# A nanobody interface with Buchnera glutaredoxin 4

## The starting complex

The starting design is a nanobody (VHH) modelled against glutaredoxin 4 from Buchnera aphidicola subsp. Schizaphis graminum. All structures and effects described here are computational predictions, and none has been confirmed by experiment.

Target sequence: MNVIEKIERQIKDNIILIYMKGTPQSPSCGFSAQAVQALSICGEKFAYVDILENLDIRKELPRYANWPTFPQLWIKGELIGGCSIILEMLENGELKKIISNAVLNSK

Starting nanobody: QVQLAESGGGLVQPGGSLRLSCSASGGYFIPSAMGWYRQAPGKQRELVASISRVAGGKTNYADSVKGRFTISRDNVEKRVYLEMNNLKPEDTAVYYCNAKRLGVDYWGQGTQVTVSS

Residues are numbered sequentially along each chain, without an antibody numbering scheme, and all mutations are in the binder.

In CDR1, Y28 rests against the target's helical M89 and E94, I30 lies against target W67 and I85, and S32 hydrogen-bonds to target E78. In CDR2, R53 hydrogen-bonds to the backbone of target A65 and N66, V54 meets target Y64 and W74, and A55 forms a main-chain hydrogen bond with that same Y64. Framework residues R73 and N75 flank target N66. From CDR3, L102 nestles among target I75, E78, I80 and I98, and its backbone hydrogen-bonds to E78.

## The CDR3 contact and the other loops

G27P/I30F/L102I is predicted to bind far more weakly than the starting design. The model cannot place this variant reliably, so its new contacts are unknown. Proline restricts the CDR1 backbone where glycine only grazed target I85 and E88, phenylalanine adds bulk beside target W67, and isoleucine moves the branch point of the CDR3 side chain. Any of these could disturb the fit.

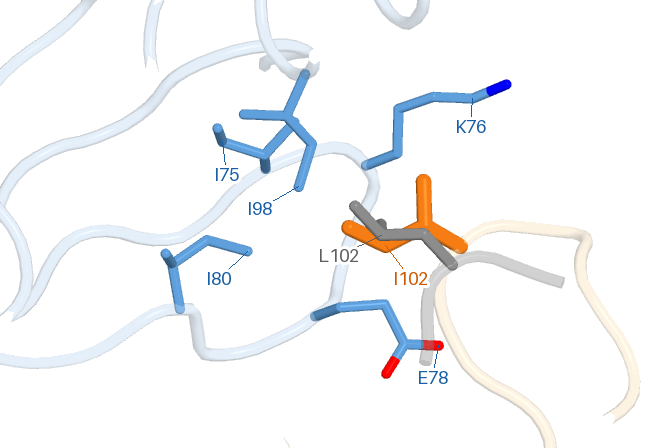
L102I is shown with target I75, E78, I80 and I98, with the old side chain gray, the new one orange and target residues blue. Each close-up shows one of several predicted models, with close polar atoms joined by dashes; the discussion ignores those that don't recur across predictions.

V54M/A55V/L102G also ranks far lower than the start, and its position on the target is uncertain. Glycine removes the side chain that reached target I75, I80 and I98, plausibly leaving that hydrophobic patch uncovered. The two larger CDR2 residues may also crowd target Y64.

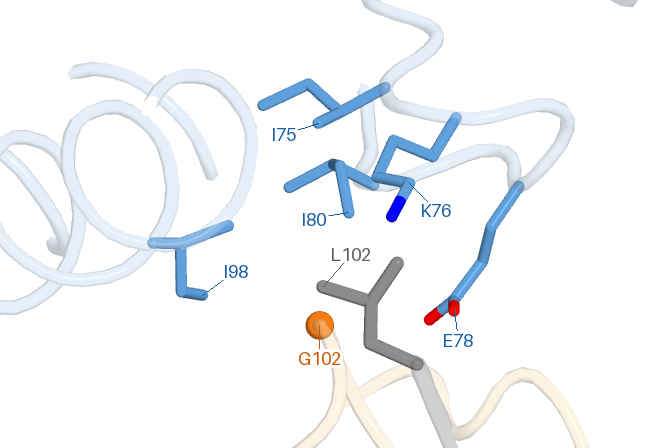
L102G is shown beside target I75, E78, I80 and I98.

With I30L/G103Q, the modelled interaction gets much weaker and no dependable arrangement emerges. Leucine is as hydrophobic as the isoleucine that met target W67 and I85, but differs in shape. Glutamine replaces a CDR3 glycine that skimmed target E78 and may have given the loop useful freedom. The starting design remains the running best.

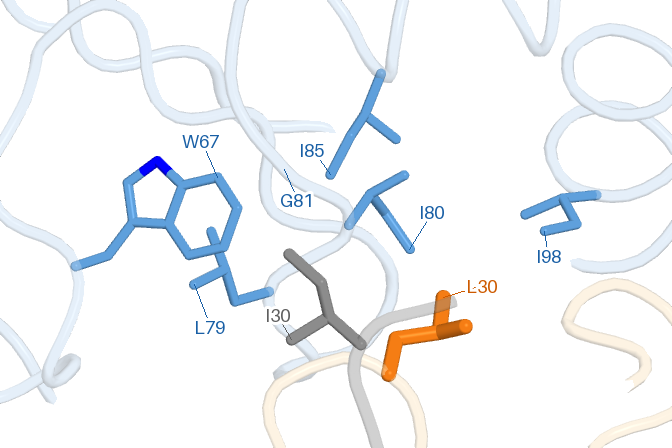
I30L is shown among target W67, L79, I80 and I85.

## CDR1 and CDR2 at the target's helices

Y28T/G56F is predicted to improve binding and becomes the running best. The smaller T28 keeps contact with target M89 and meets E88 in place of E94. In CDR2, G56 had no lasting contact, whereas F56 lies against target I4, R63 and Y64 and makes a main-chain hydrogen bond with Y64. An aromatic ring suits this surface of aliphatic and aromatic groups, making it a likely contributor, although the two mutations are not separated. The gain comes despite binder R53 losing its bond to the backbone of target A65.

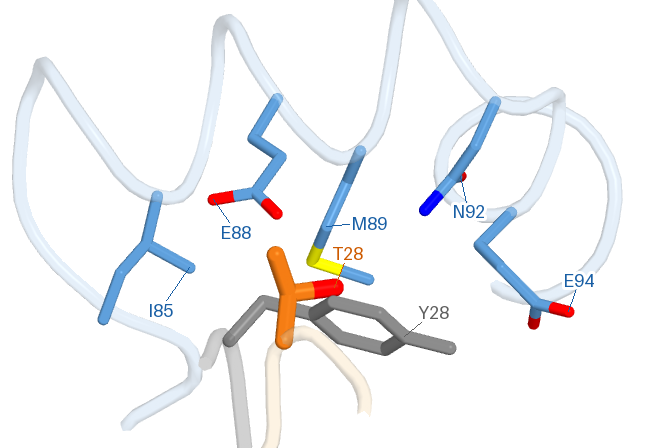
Y28T is shown near target E88, M89, N92 and E94.

I30H/F56I is predicted to impair binding severely relative to this new running best. Histidine brings a polar ring to the largely hydrophobic site by target W67 and I85, while isoleucine removes the flat ring that covered target I4, R63 and Y64. Both could reduce complementarity, but the modelled complex is too uncertain to show how.

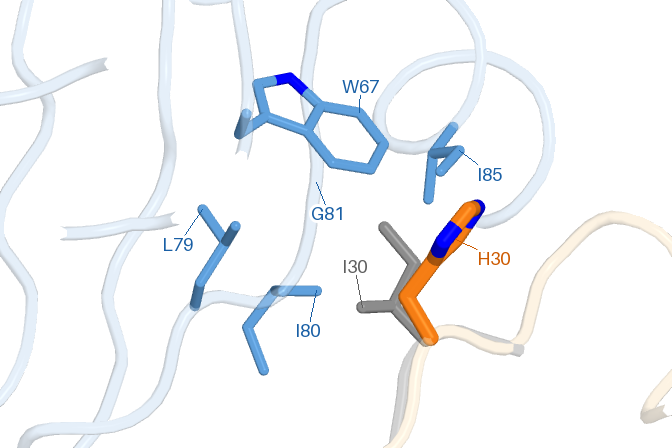
I30H is shown with target W67, L79, I80 and I85.

I30M/R53Y is predicted to bind worse. M30 retains target W67 and exchanges I85 for I80. Y53 only brushes target A65 and N66, giving up arginine's hydrogen bond to the N66 backbone, perhaps because a rigid ring adapts less easily to this loop. Binder V54 also loses contact with target Y64, while framework N75 gains contact with target N66.

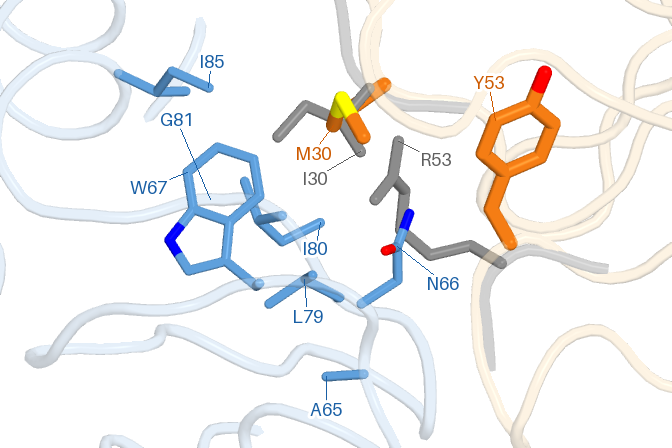
I30M and R53Y are shown with target A65, N66, W67, I80 and I85.

## CDR2 and CDR3 around the target's Y64 and E78

V54F/L102H ranks far below the running best, with no trustworthy placement. V54 sat against target Y64, A65 and W74, where phenylalanine requires considerably more room. Histidine puts polar atoms where L102 met three target isoleucines, which would be expected to suit that patch poorly.

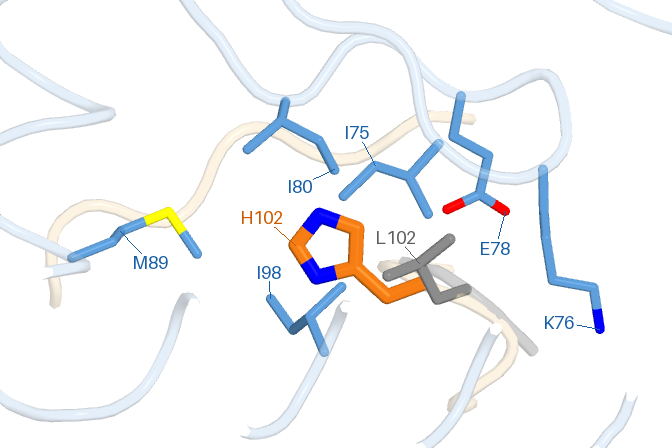
L102H is shown among target I75, E78, I80 and I98.

A55L/R101I is likewise predicted to bind much more weakly, and the model settles on no clear complex. Leucine enlarges a residue whose backbone bonds directly to target Y64. Isoleucine removes a positive charge from CDR3 near target E78 and E94, although R101 touched them only lightly. Crowding and the loss of favorable electrostatics are both possible explanations.

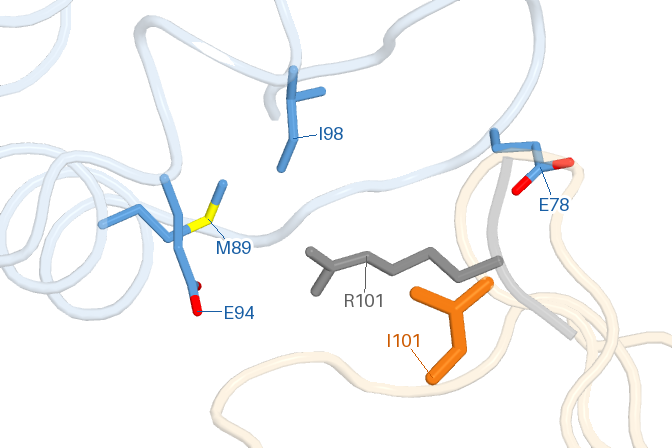
R101I is shown near target E78, M89, E94 and I98.

For V54W/A55G/F56E, the modelled interaction gets weaker. W54 keeps valine's partners and extends to target E78 and L79, and binder T28 picks up target I85. However, G55 retains only its main-chain bond to target Y64, and E56 loses all of phenylalanine's stable contacts. A charged carboxylate is a poor substitute for a ring on that surface, and the added reach of tryptophan apparently does not compensate.

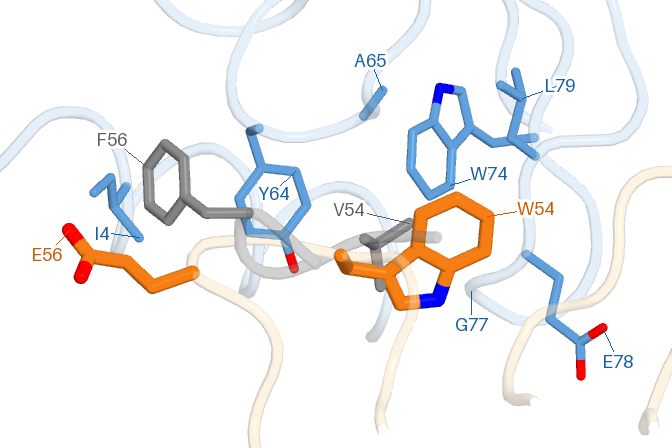
V54W and F56E are shown with target I4, Y64, A65, W74, E78 and L79.

R53K/R101W/G103Y is predicted to bind far worse. K53 preserves the hydrogen bond to the target N66 backbone and adds contact with L79, while W101 merely grazes target L79 and I80. Y103 lies against target K76 and E78 and hydrogen-bonds to the backbone of I75 and K76. Meanwhile, binder L102 loses its packing against target I75 and E78, suggesting that its two bulky new neighbours displace it. Y28T/G56F remains the running best.

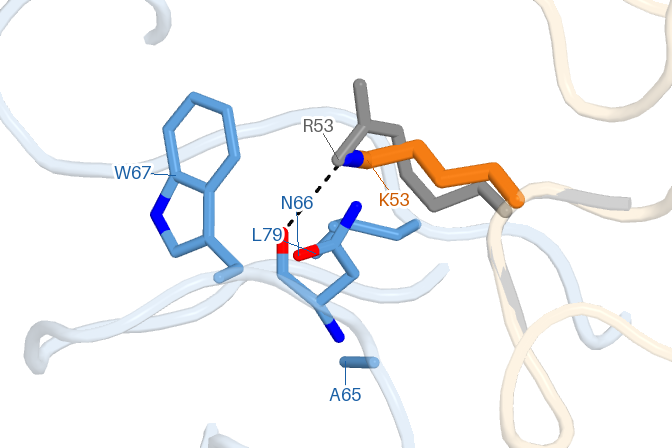
R53K is shown beside target A65, N66, W67 and L79.

## The target's N66–W67 loop and its surroundings

I30V/V54A is predicted to bind more tightly, and both mutations are carried forward. V30 keeps target W67 but releases I85, and A54 keeps target Y64 and W74 but releases A65. These shorter contact lists do not themselves explain the gain. Smaller hydrophobic side chains may let the loops seat more comfortably. In this new running best, binder T28 hydrogen-bonds to target E94, and binder R101 forms a salt bridge with the same glutamate.

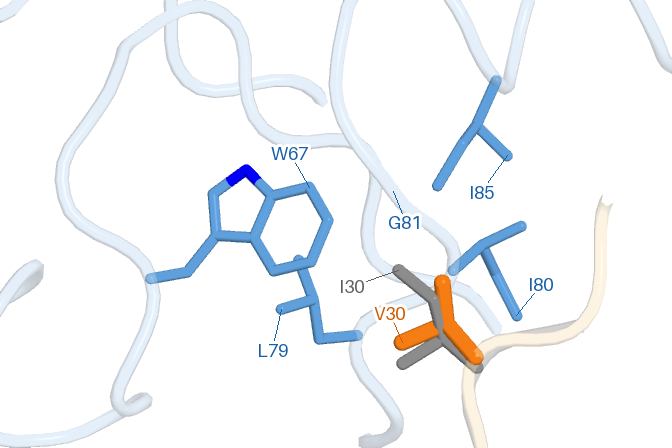
I30V is shown with target W67, L79, I80 and I85.

T28L/R53G/R101K ranks far lower. L28 contacts target E88 and M89 but lacks the hydroxyl that bonded to E94. G53 gives up the hydrogen bonds to target N66 and the contact with L79, although framework N75 now bonds to the N66 backbone. K101 shifts the salt bridge from target E94 to E78 and bonds to the L79 backbone. Binder L102 also comes away from target I75 and I80, so all three loops lose contacts.

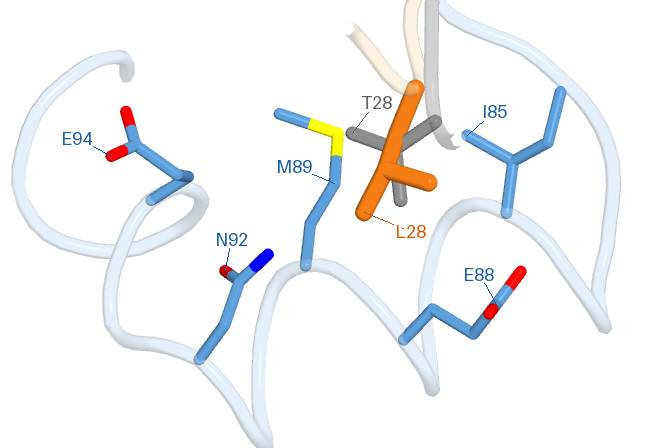
T28L is shown near target E88, M89, N92 and E94.

R53Q/A55G leaves predicted binding essentially unchanged and is not carried forward. Q53 maintains arginine's hydrogen bonds to target N66 and its contact with L79, and adds a bond to the A65 backbone. A neutral amide thus appears sufficient to engage this loop. G55 keeps the main-chain bond to target Y64 but loses the side-chain contact, so a small gain and a small loss could be cancelling.

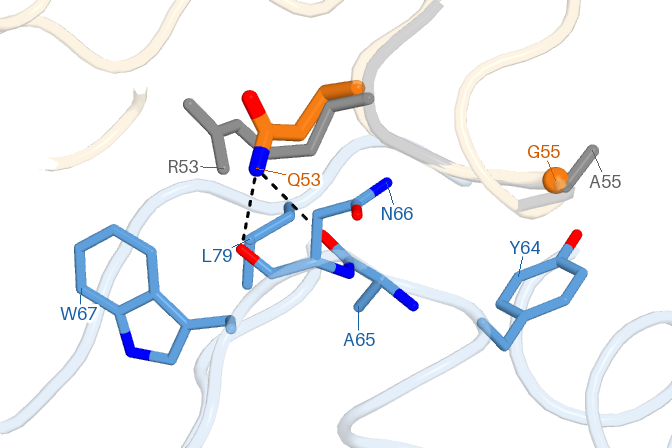
R53Q and A55G are shown with target Y64, A65, N66 and L79.

## The target's strand surface and flanking polar sites

R53Y/A54S/L102E is predicted to impair binding greatly, and the variant cannot be positioned with confidence. Tyrosine replaces a flexible hydrogen-bond donor at target N66, and serine adds polarity beside target Y64 and W74. Glutamate at binder position 102 would place a negative charge among the target's isoleucines and next to E78, a chemically unfavorable setting.

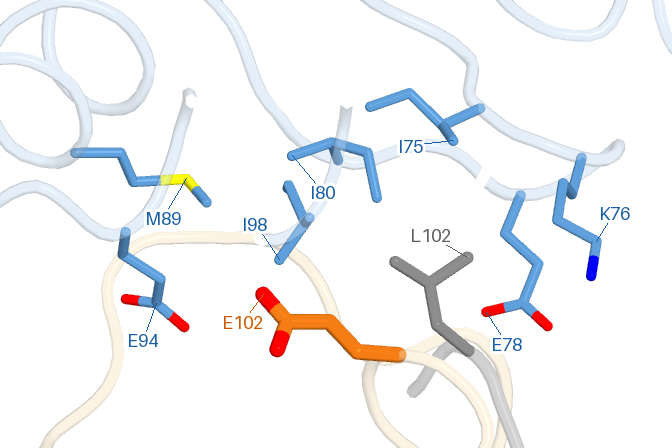
L102E, laid onto the earlier design's pose, is shown with target I75, E78, I80 and I98.

A55K/L102V is predicted to bind more weakly. K55 retains both the main-chain bond and the packing with target Y64, so this position can accommodate a longer side chain. V102 keeps its backbone bond to target E78 and contacts K76 and I98, but no longer lies against I75, E78 or I80. Valine appears too short to span the patch. Binder T28 also loses its hydrogen bond to target E94.

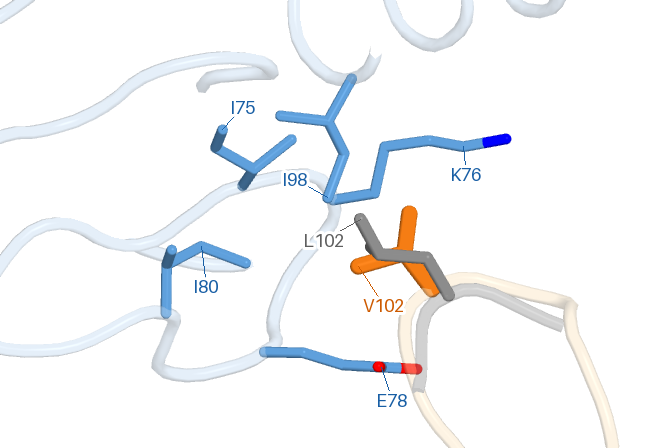
L102V is shown among target I75, K76, E78, I80 and I98.

With R53Y/R101V, the modelled interaction gets far weaker. Y53 lies against target N66 and bonds to its backbone, but lacks arginine's additional main-chain bond and its contact with L79. V101 loses the salt bridge to target E94 and finds no stable partner. The losses spread further, as binder T28 releases its bond to target E94 and binder A54 leaves target Y64 and W74.

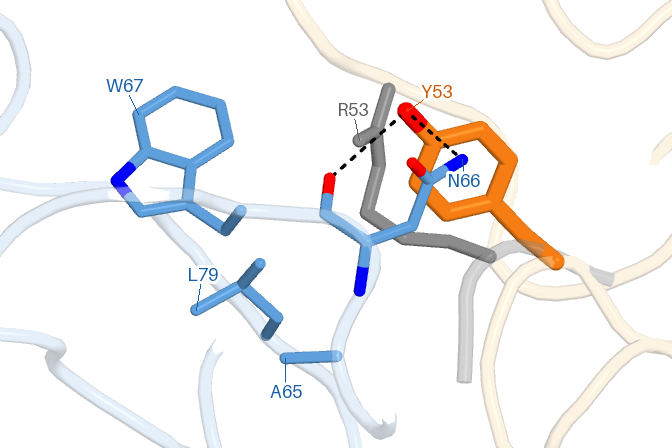
R53Y is shown beside target A65, N66, W67 and L79.

P31I/R53Q/R101Q is predicted to bind better and becomes the running best. Q53 keeps the bonds to target N66 and adds the A65 backbone, while losing L79. Q101 gives up the salt bridge to target E94 and only skims E78, so that bridge appears dispensable here. Neither P31 nor I31 makes a persistent contact, yet nearby binder F29 now settles against target I80, M89 and I98. Removing proline may free CDR1 to present this ring, although the variant does not isolate that effect.

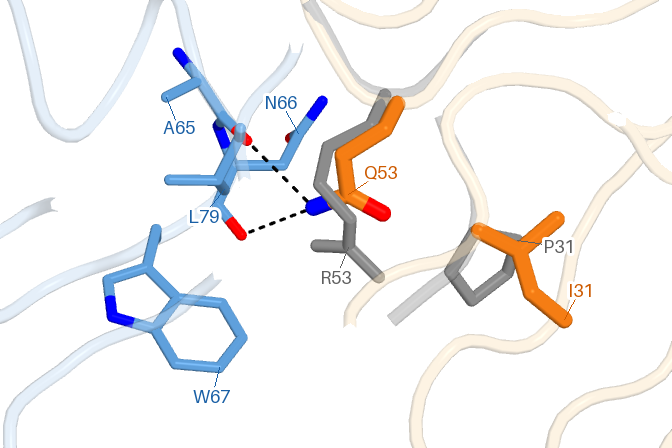
R53Q and P31I are shown with target A65, N66, W67 and L79.

T28S/S32G ranks far lower than that design. S28 hydrogen-bonds to target N92 and E94 but loses threonine's packing against E88 and E94. G32 lacks the hydroxyl that bonded to target E78 and now hardly meets it. Binder Q53 also abandons its bonds to target A65 and N66 and moves to L79, suggesting that trimming CDR1 alters how CDR2 sits.

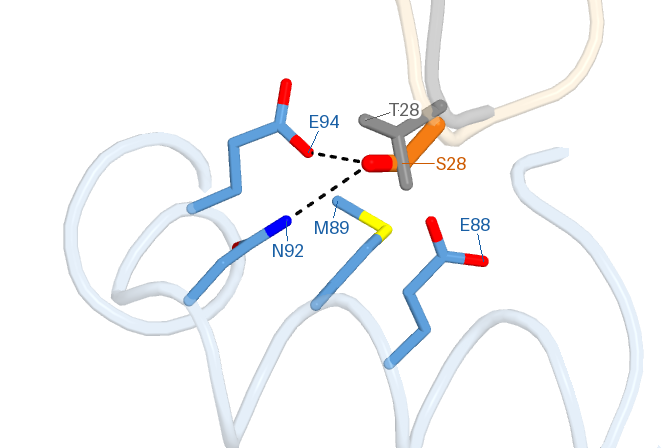
T28S is shown near target E88, M89, N92 and E94.

## The assembled interface

The best design overall carries Y28T/I30V/P31I/R53Q/V54A/G56F/R101Q. It is predicted to bind far more tightly than the start, and its interface is modelled with confidence.

Final nanobody: QVQLAESGGGLVQPGGSLRLSCSASGGTFVISAMGWYRQAPGKQRELVASISQAAFGKTNYADSVKGRFTISRDNVEKRVYLEMNNLKPEDTAVYYCNAKQLGVDYWGQGTQVTVSS

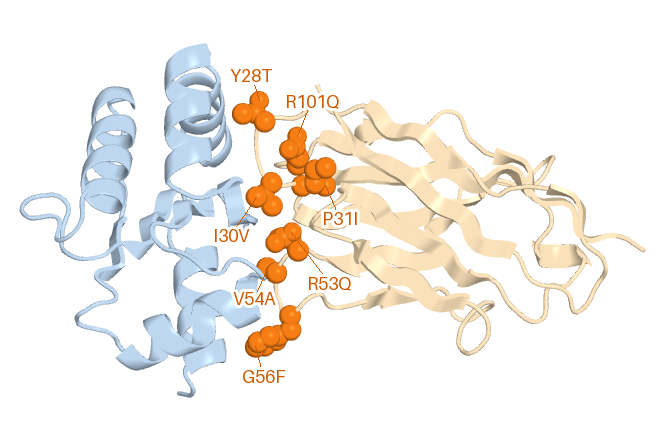
The whole final complex is shown with the target pale blue, the binder pale orange and side chains that differ from the start as orange spheres.

## What the target asks of a binder

Every variant combines mutations, so preferences at single positions are inferences. The predictions favor hydrophobic coverage of the target's I75, I80, M89 and I98, supplied by binder L102 and F29. Every variant that replaces L102 ranks lower, whether the substitute is smaller, differently branched, polar or charged.

In CDR1, they favor a compact, β-branched hydrophobic residue at position 30. In the final design, V30 meets target W67, L79 and I80 and makes a main-chain bond with I80. The hydroxyls of binder T28 and S32 suit target E94 and E78, respectively, and replacing proline at position 31 may help F29 reach the target.

In CDR2, the predictions favor a flexible hydrogen-bonding side chain at position 53, such as glutamine, for the target's A65–N66 backbone. Alanines at 54 and 55 fit against target Y64, with A54 also reaching W74, and phenylalanine at 56 covers target I4, R63 and Y64.

They disfavor large rings at binder positions 30, 53 and 54, acidic residues at 56 and 102, and bulky aromatic neighbours around L102. New contacts elsewhere tend not to make up for disturbing these central ones.